Residue replacements in a minibinder against a bacterial acetyltransferase

The target is UDP-4-amino-4,6-dideoxy-N-acetyl-beta-L-altrosamine N-acetyltransferase, a bacterial enzyme. The site spans a helix, neighboring strands and loops, and mixes hydrophobic side chains with polar ones.

Target sequence: MREKNIRLRPISLNDTNNIVKWRNTDSVKQNLFTRDDITHEDHIKWFNNYVMKGLCSQFIIEIIEPSMDIGTVFIKNIDKKNDKGEFGIFIGEEEARGKGFGKTATKLILDHAFTELNLNRVYLSVFVDNLSGIKSYANAGFEQEGVLRQDYKYGNKYYDVLLMSILRHKWMEMKG

Starting binder, 63 residues: DEEDEEEEAIVEQMRAELERWHREGLITDFVYDVFTSEAILRALARQYRQQRGPDFLRRFFLA

The predicted pose of the binder on its target:
């Protein structure tokens, strides 16, 4: 899958070093629903138990020119009974943020979700304070479903969580 | 009270700008609908106060 200067490449175990590095970066962790570091073993278990079993469809986000891996995008919690899955993304390379790559990767993974995975619903959770993420998802066609008040606690602070989703019919309308 | 009035003024200013840009076709229906919802608009207003630039909203939405 590619668009503009971005390609999505299926994840392999050769990507483990980058996944661990990116996932443990403070700027990535602040937007995740856990602040704990992961190990290589944690990722390998995730890969074997979820990616290999088709419960998660995960890709590496590549800049084509110059060639550079910058992050990962995925559909996890794939539920083929209800035709739904949960979107996730992180851009691990700081120099690659704020340049539209996340928006493009989101568009590409939604194409994958609604065609190759044949899903009806893709949903996500995002901190209300992550306004750049919310803007990116809104531009990709995600609609808000509601705010989970103080759903996440870290230290002595509580954080609101926004639920968003996109349905197949809206994605089809946007494709035109 | 004074902080409440200032916040409401900021919120109303931001809502008006988003509405104008939406009418002008500069932001999509999707962005408009999300960022004019109560919770998100308040989050935006808090960051507006912190960022305090003449063009914060313009840079965020139109750049």

All structures and binding outcomes here are computed, not measured. Below, residues numbered above 100 belong to the target and the rest to the binder. Each variant is built from and compared with the reference, the best design so far, which begins as the starting binder.

With R to V at position 46 and Q to L at position 47, predicted binding is essentially unchanged. In the binder's third helix, R46 gives up a salt bridge with D129, and L47 keeps the contact with L131 but loses the hydrogen bond to the D129 backbone. These polar links appear dispensable here, and the reference stays.

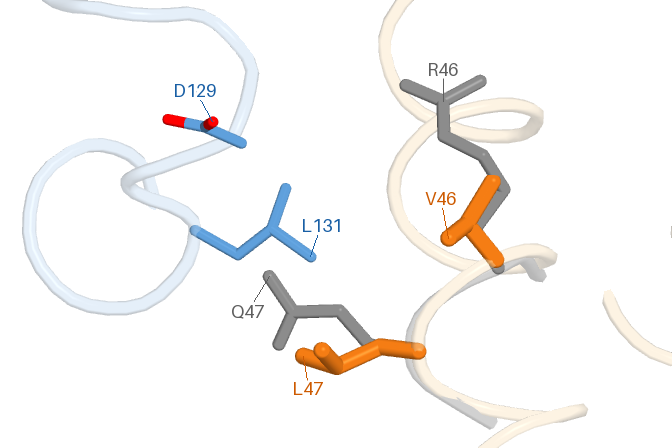
R to V at 46 and Q to L at 47 near D129 and L131, with old side chains gray, new ones orange and target residues blue. In every panel, a dashed line is a polar contact in that particular model; the text counts only contacts that most of the models share.

Replacing V with I at position 34 and F with Y at position 35 is predicted to weaken binding. In the second helix, V34 rests against A138 and M164, and F35 against L131, I134 and K135. The variant has no reliable pose, so its contacts are unknown, but an added methyl or hydroxyl may fit poorly.

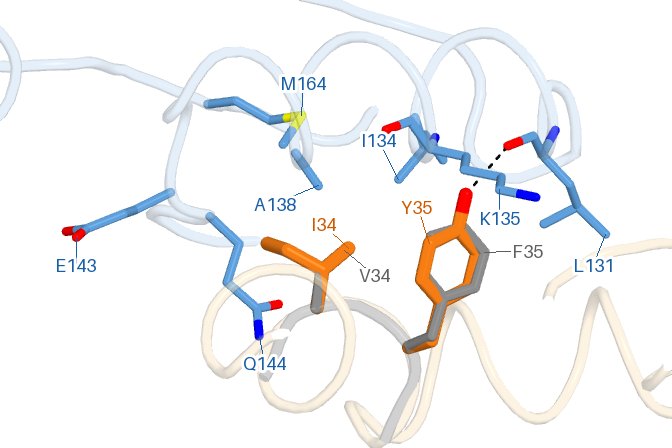
V to I at 34 and F to Y at 35, with L131, I134, K135, A138 and M164.

F to W at position 60 is computed to be unfavorable. From the fourth helix, F60 lies against L131, S132 and K135 and forms a backbone hydrogen bond with K135. The variant cannot be placed confidently; perhaps the larger ring is too bulky.

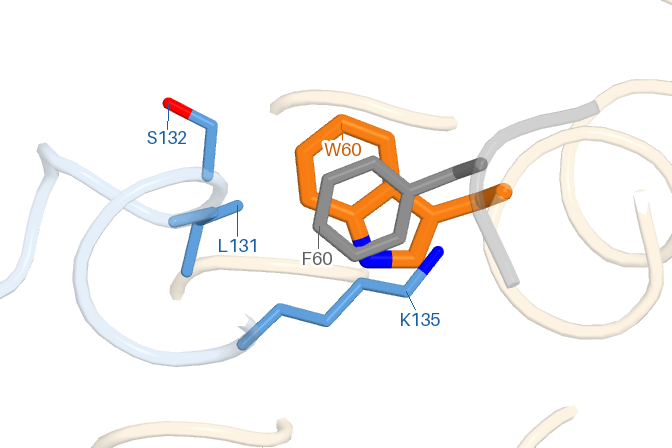
F to W at 60 beside L131, S132 and K135.

The modelled interface deteriorates sharply with F to Y at position 30 and I to S at position 40. F30, in the second helix, contacts K170 and M174, while I40, in the third, meets V128 and L162. No dependable pose emerges. Serine would remove hydrophobic packing, though either replacement could be responsible.

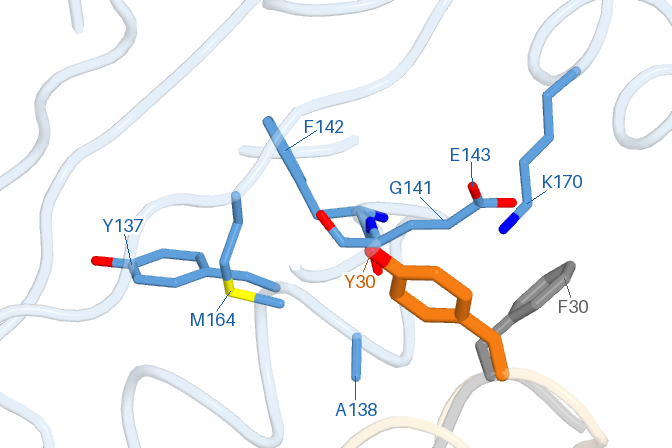
F to Y at 30, laid onto the reference pose, near A138, E143, M164 and K170.

For D to E at position 33 with F to Y at position 61, the predicted effect is negative. D33 forms a backbone hydrogen bond with Q144, and F61 only grazes K135. Both replacements are conservative, and with the pose uncertain, the contacts offer no explanation.

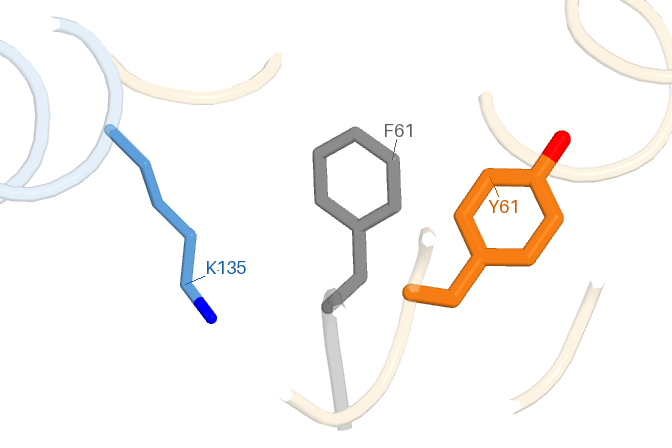
F to Y at 61, laid onto the reference pose, beside K135.

Predicted binding is greatly reduced by A to E at position 39 and F to Q at position 60. A39 touches V147, and F60 covers L131. Polar groups at these hydrophobic contacts may be costly, although no trustworthy pose is available to show it.

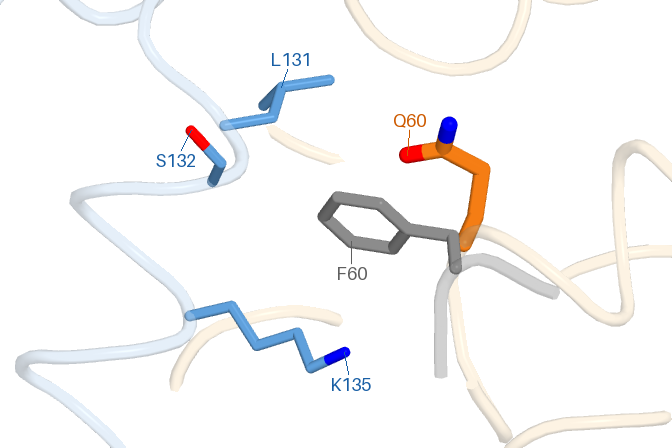
F to Q at 60, laid onto the reference pose, with L131, S132 and K135.

On its own, F to A at position 35 is predicted to weaken binding severely. The model no longer settles on a pose. A methyl group presumably cannot span L131, I134 and the hydrocarbon stem of K135, which suggests that F35 is an anchor.

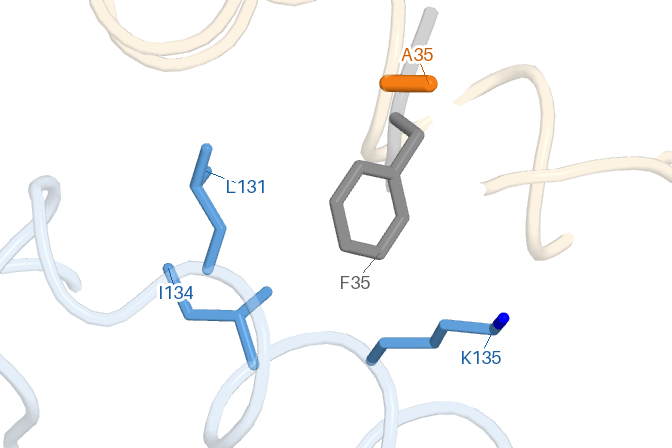
F to A at 35 against L131, I134 and K135.

F to W at both positions 30 and 35 is computed to be highly unfavorable. Larger rings replace those facing K170 and M174 and the patch around I134, and the placement becomes unreliable. Shape probably matters more here than added hydrophobic area.

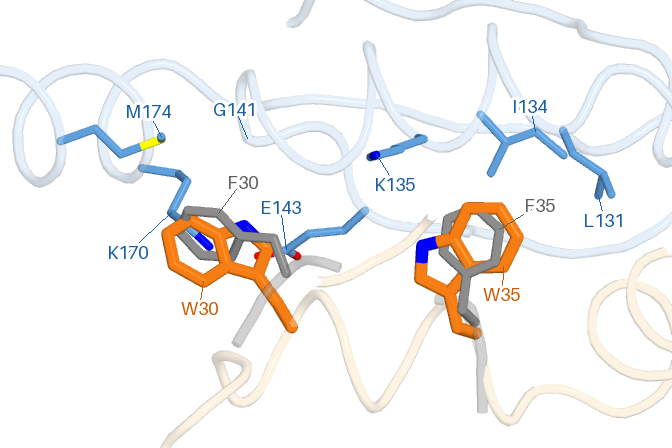
F to W at 30 and 35, with L131, I134, K135, K170 and M174.

With V to S at position 34 and I to L at position 40, the modelled interface deteriorates. Serine brings a hydroxyl to the spot by A138 and M164, and leucine shifts the branch point facing V128 and L162. Either might loosen the fit, but the pose is too uncertain to tell.

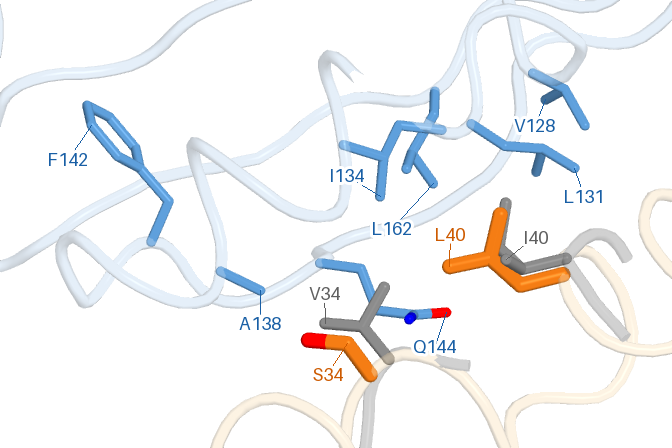
V to S at 34 and I to L at 40, with V128, I134, A138 and L162.

T to Q at position 28 and V to Y at position 34 together reduce predicted binding. T28 sits in a loop and scarcely reaches N139, whereas V34 is tucked against the target. Tyrosine could crowd that space, though the variant yields no firm pose.

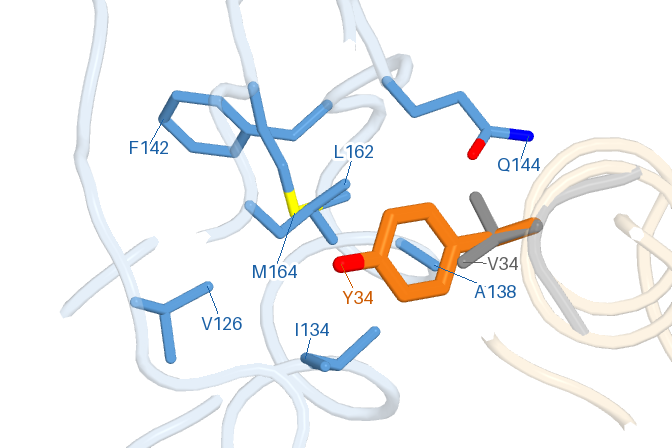
V to Y at 34, laid onto the reference pose, among I134, A138, Q144 and M164.

V to N at position 34 alone has a strongly negative predicted effect. Again there is no credible pose. Asparagine is close to valine in size, so the likely problem is a polar amide against A138 and M164.

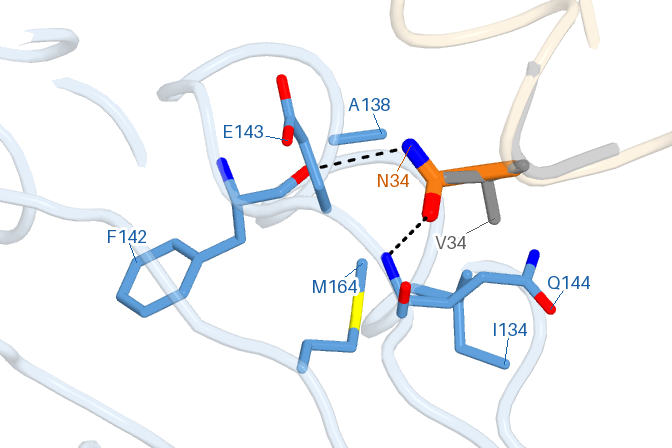
V to N at 34 near I134, A138, Q144 and M164.

Combining R to Q at position 46 with F to Y at position 61 is predicted to weaken binding greatly. The pose is unresolved. Glutamine cannot form the D129 salt bridge, but that bridge was lost earlier without harm. Y61 has now appeared in two unfavorable pairs, which casts suspicion on it without isolating it.

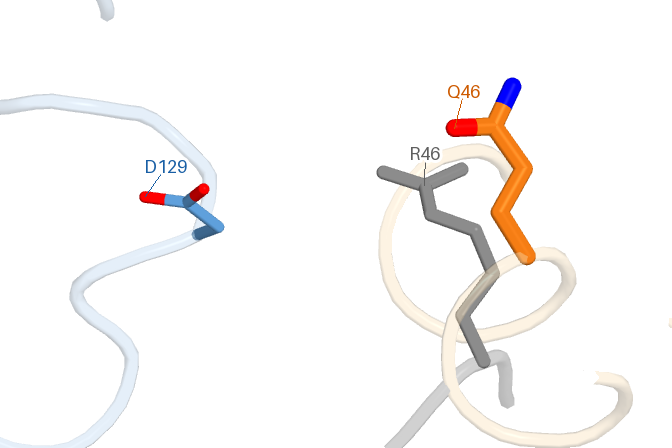
R to Q at 46 beside D129.

F to V at position 30 is predicted to strengthen binding. Where the ring reached K170 and M174, valine sits against A138 and E143, and D33 gains a further hydrogen bond to Q144. The smaller side chain may let the second helix seat better. This variant becomes the reference.

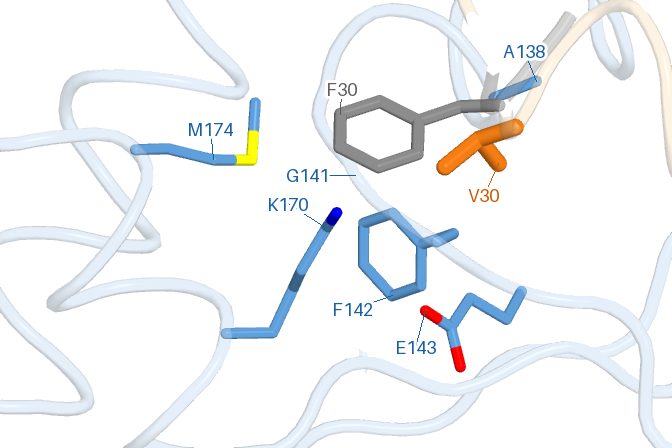
F to V at 30, with A138, E143, K170 and M174.

The modelled interface improves with T to N at position 28 and I to V at position 40. N28 turns a marginal contact with N139 into a hydrogen bond. Position 40 trades V128 for I134, while A43 picks up V128. Either the amide pairing or the repacking could account for the gain, and both replacements are carried forward.

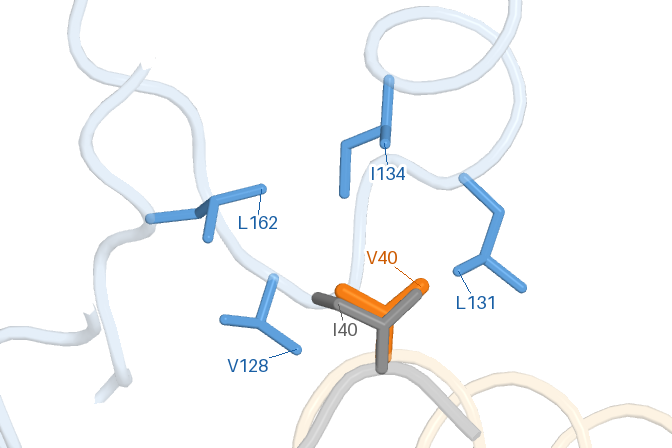
I to V at 40 among V128, L131, I134 and L162.

V to T at position 31 with F to E at position 60 sharply reduces predicted binding. V31 lay against A138; T31 instead hydrogen bonds to N139, and N28 loses its own bond there. E60 retains the backbone bond to K135 but not the packing on L131, S132 and K135. Lost hydrophobic contact is a plausible cause.

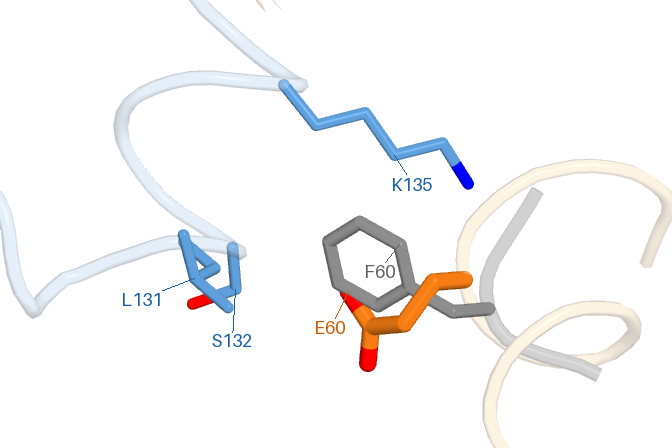
F to E at 60 facing L131, S132 and K135.

A to S at position 43 with F to L at position 60 is computed to be favorable. S43 stays against V128 and adds a hydrogen bond to D129, while the R46 salt bridge disappears. L60 keeps L131, S132 and the backbone bond to K135. F61 takes over packing against K135 and adds a backbone bond to it, and V34 gains I134. Leucine seems sufficient to cover L131, though credit cannot be divided. The pair joins the reference.

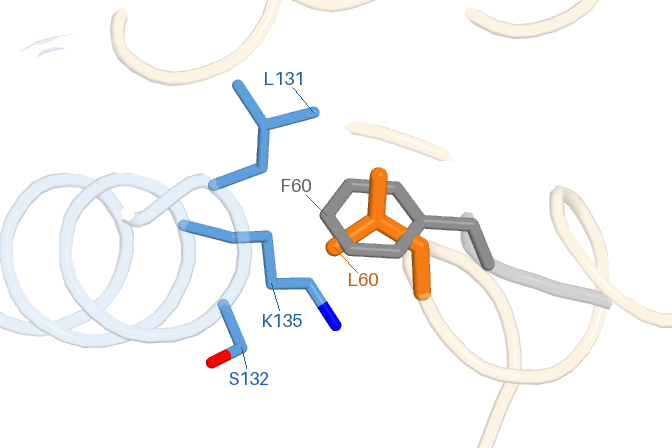
F to L at 60 facing L131, S132 and K135.

The predicted effect of F to L at position 56 and L to K at position 60 is strongly negative. Position 56 loses its faint touch on L131. K60 still meets L131 but loses S132 and the bond to K135, whose like charge may repel it. V40 and S43 find L162 and D160, but V30, V31 and D33 all shed contacts, suggesting that the binder shifts.

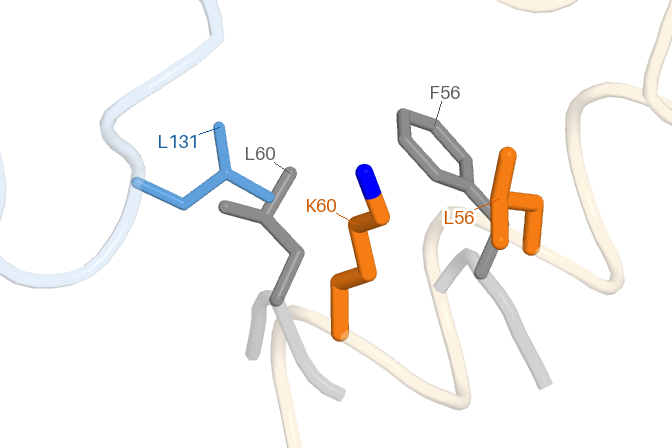
F to L at 56 and L to K at 60 near L131, with the old binder laid onto the new pose.

With V to Y at position 30 and F to W at position 35, predicted binding falls steeply. Y30 keeps A138 but exchanges E143 for K170 and M174, and W35 loses I134. Despite new packing by V34, S37 and V40, V31 leaves A138, and Q144 loses its bonds with S37 and the D33 backbone. The bulky rings may push the second helix out of place.

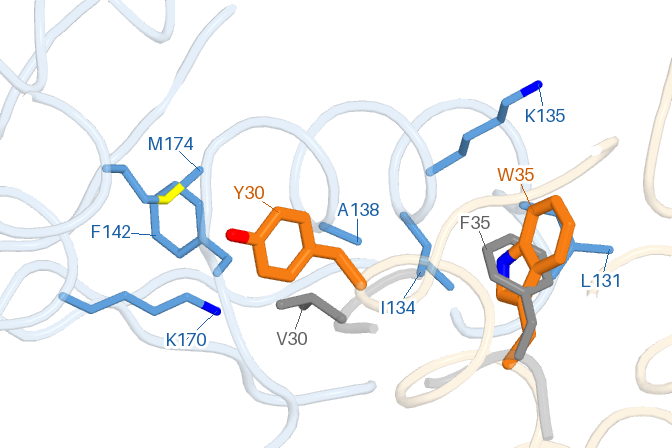
V to Y at 30 and F to W at 35, with L131, I134, K135, A138, K170 and M174.

S to T at position 37 and F to I at position 61 leave predicted binding about the same. In the loop, T37 preserves the hydrogen bond to Q144, as its hydroxyl allows. I61 keeps the backbone bond to K135 without the packing, and the N28 bond to N139 and S43 contact with V128 lapse. The contacts do not explain why these losses are tolerated. The reference stays.

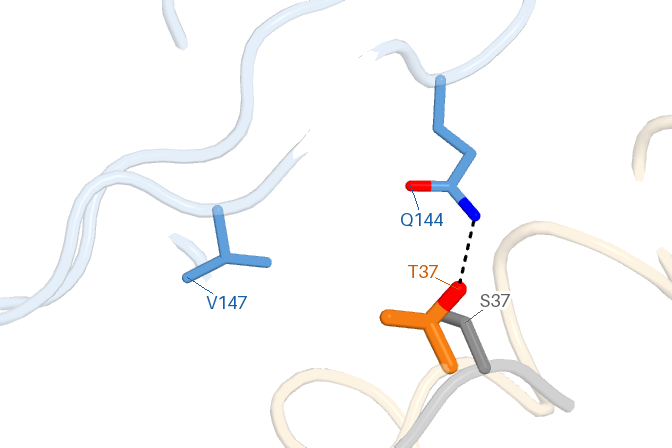
S to T at 37 near Q144 and V147.

The best design overall carries N28, V30, V40, S43 and L60. Its modelled interface is confident, and its predicted binding is much improved over the start.

Final sequence: DEEDEEEEAIVEQMRAELERWHREGLINDVVYDVFTSEAVLRSLARQYRQQRGPDFLRRLFLA

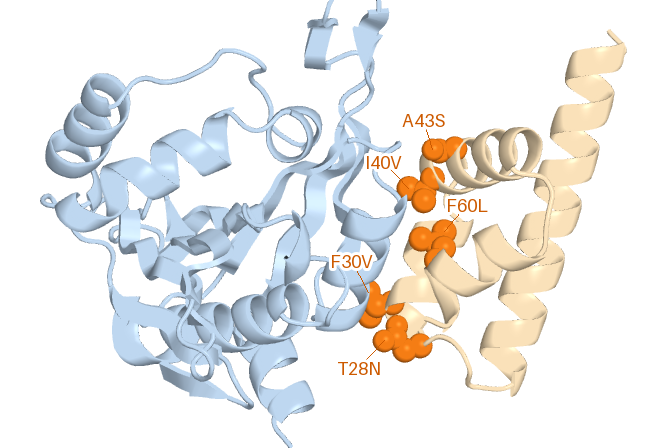
The final complex, with the target pale blue, the binder pale orange and side chains that differ from the start as orange spheres.

The predictions favor closely fitted hydrophobic side chains along the target helix: phenylalanine at binder position 35 over L131, I134 and K135, compact valines at 30, 31, 34 and 40 around I134 and A138, and leucine at 60 beside L44 on L131. Around this core they favor polar partners, with N28 for N139, D33 and a hydroxyl at 37 for Q144, S43 for D129, and backbone bonds from 60 and 61 to K135. Several of these preferences rest on paired replacements, and the salt bridge from position 46 appears optional.

The predictions disfavor aromatic bulk at 30, tryptophan at 35 or 60, a much smaller side chain at 35, and polar or charged groups at 34 or 60. Tyrosine at 61 also warrants caution, though it was never tried alone.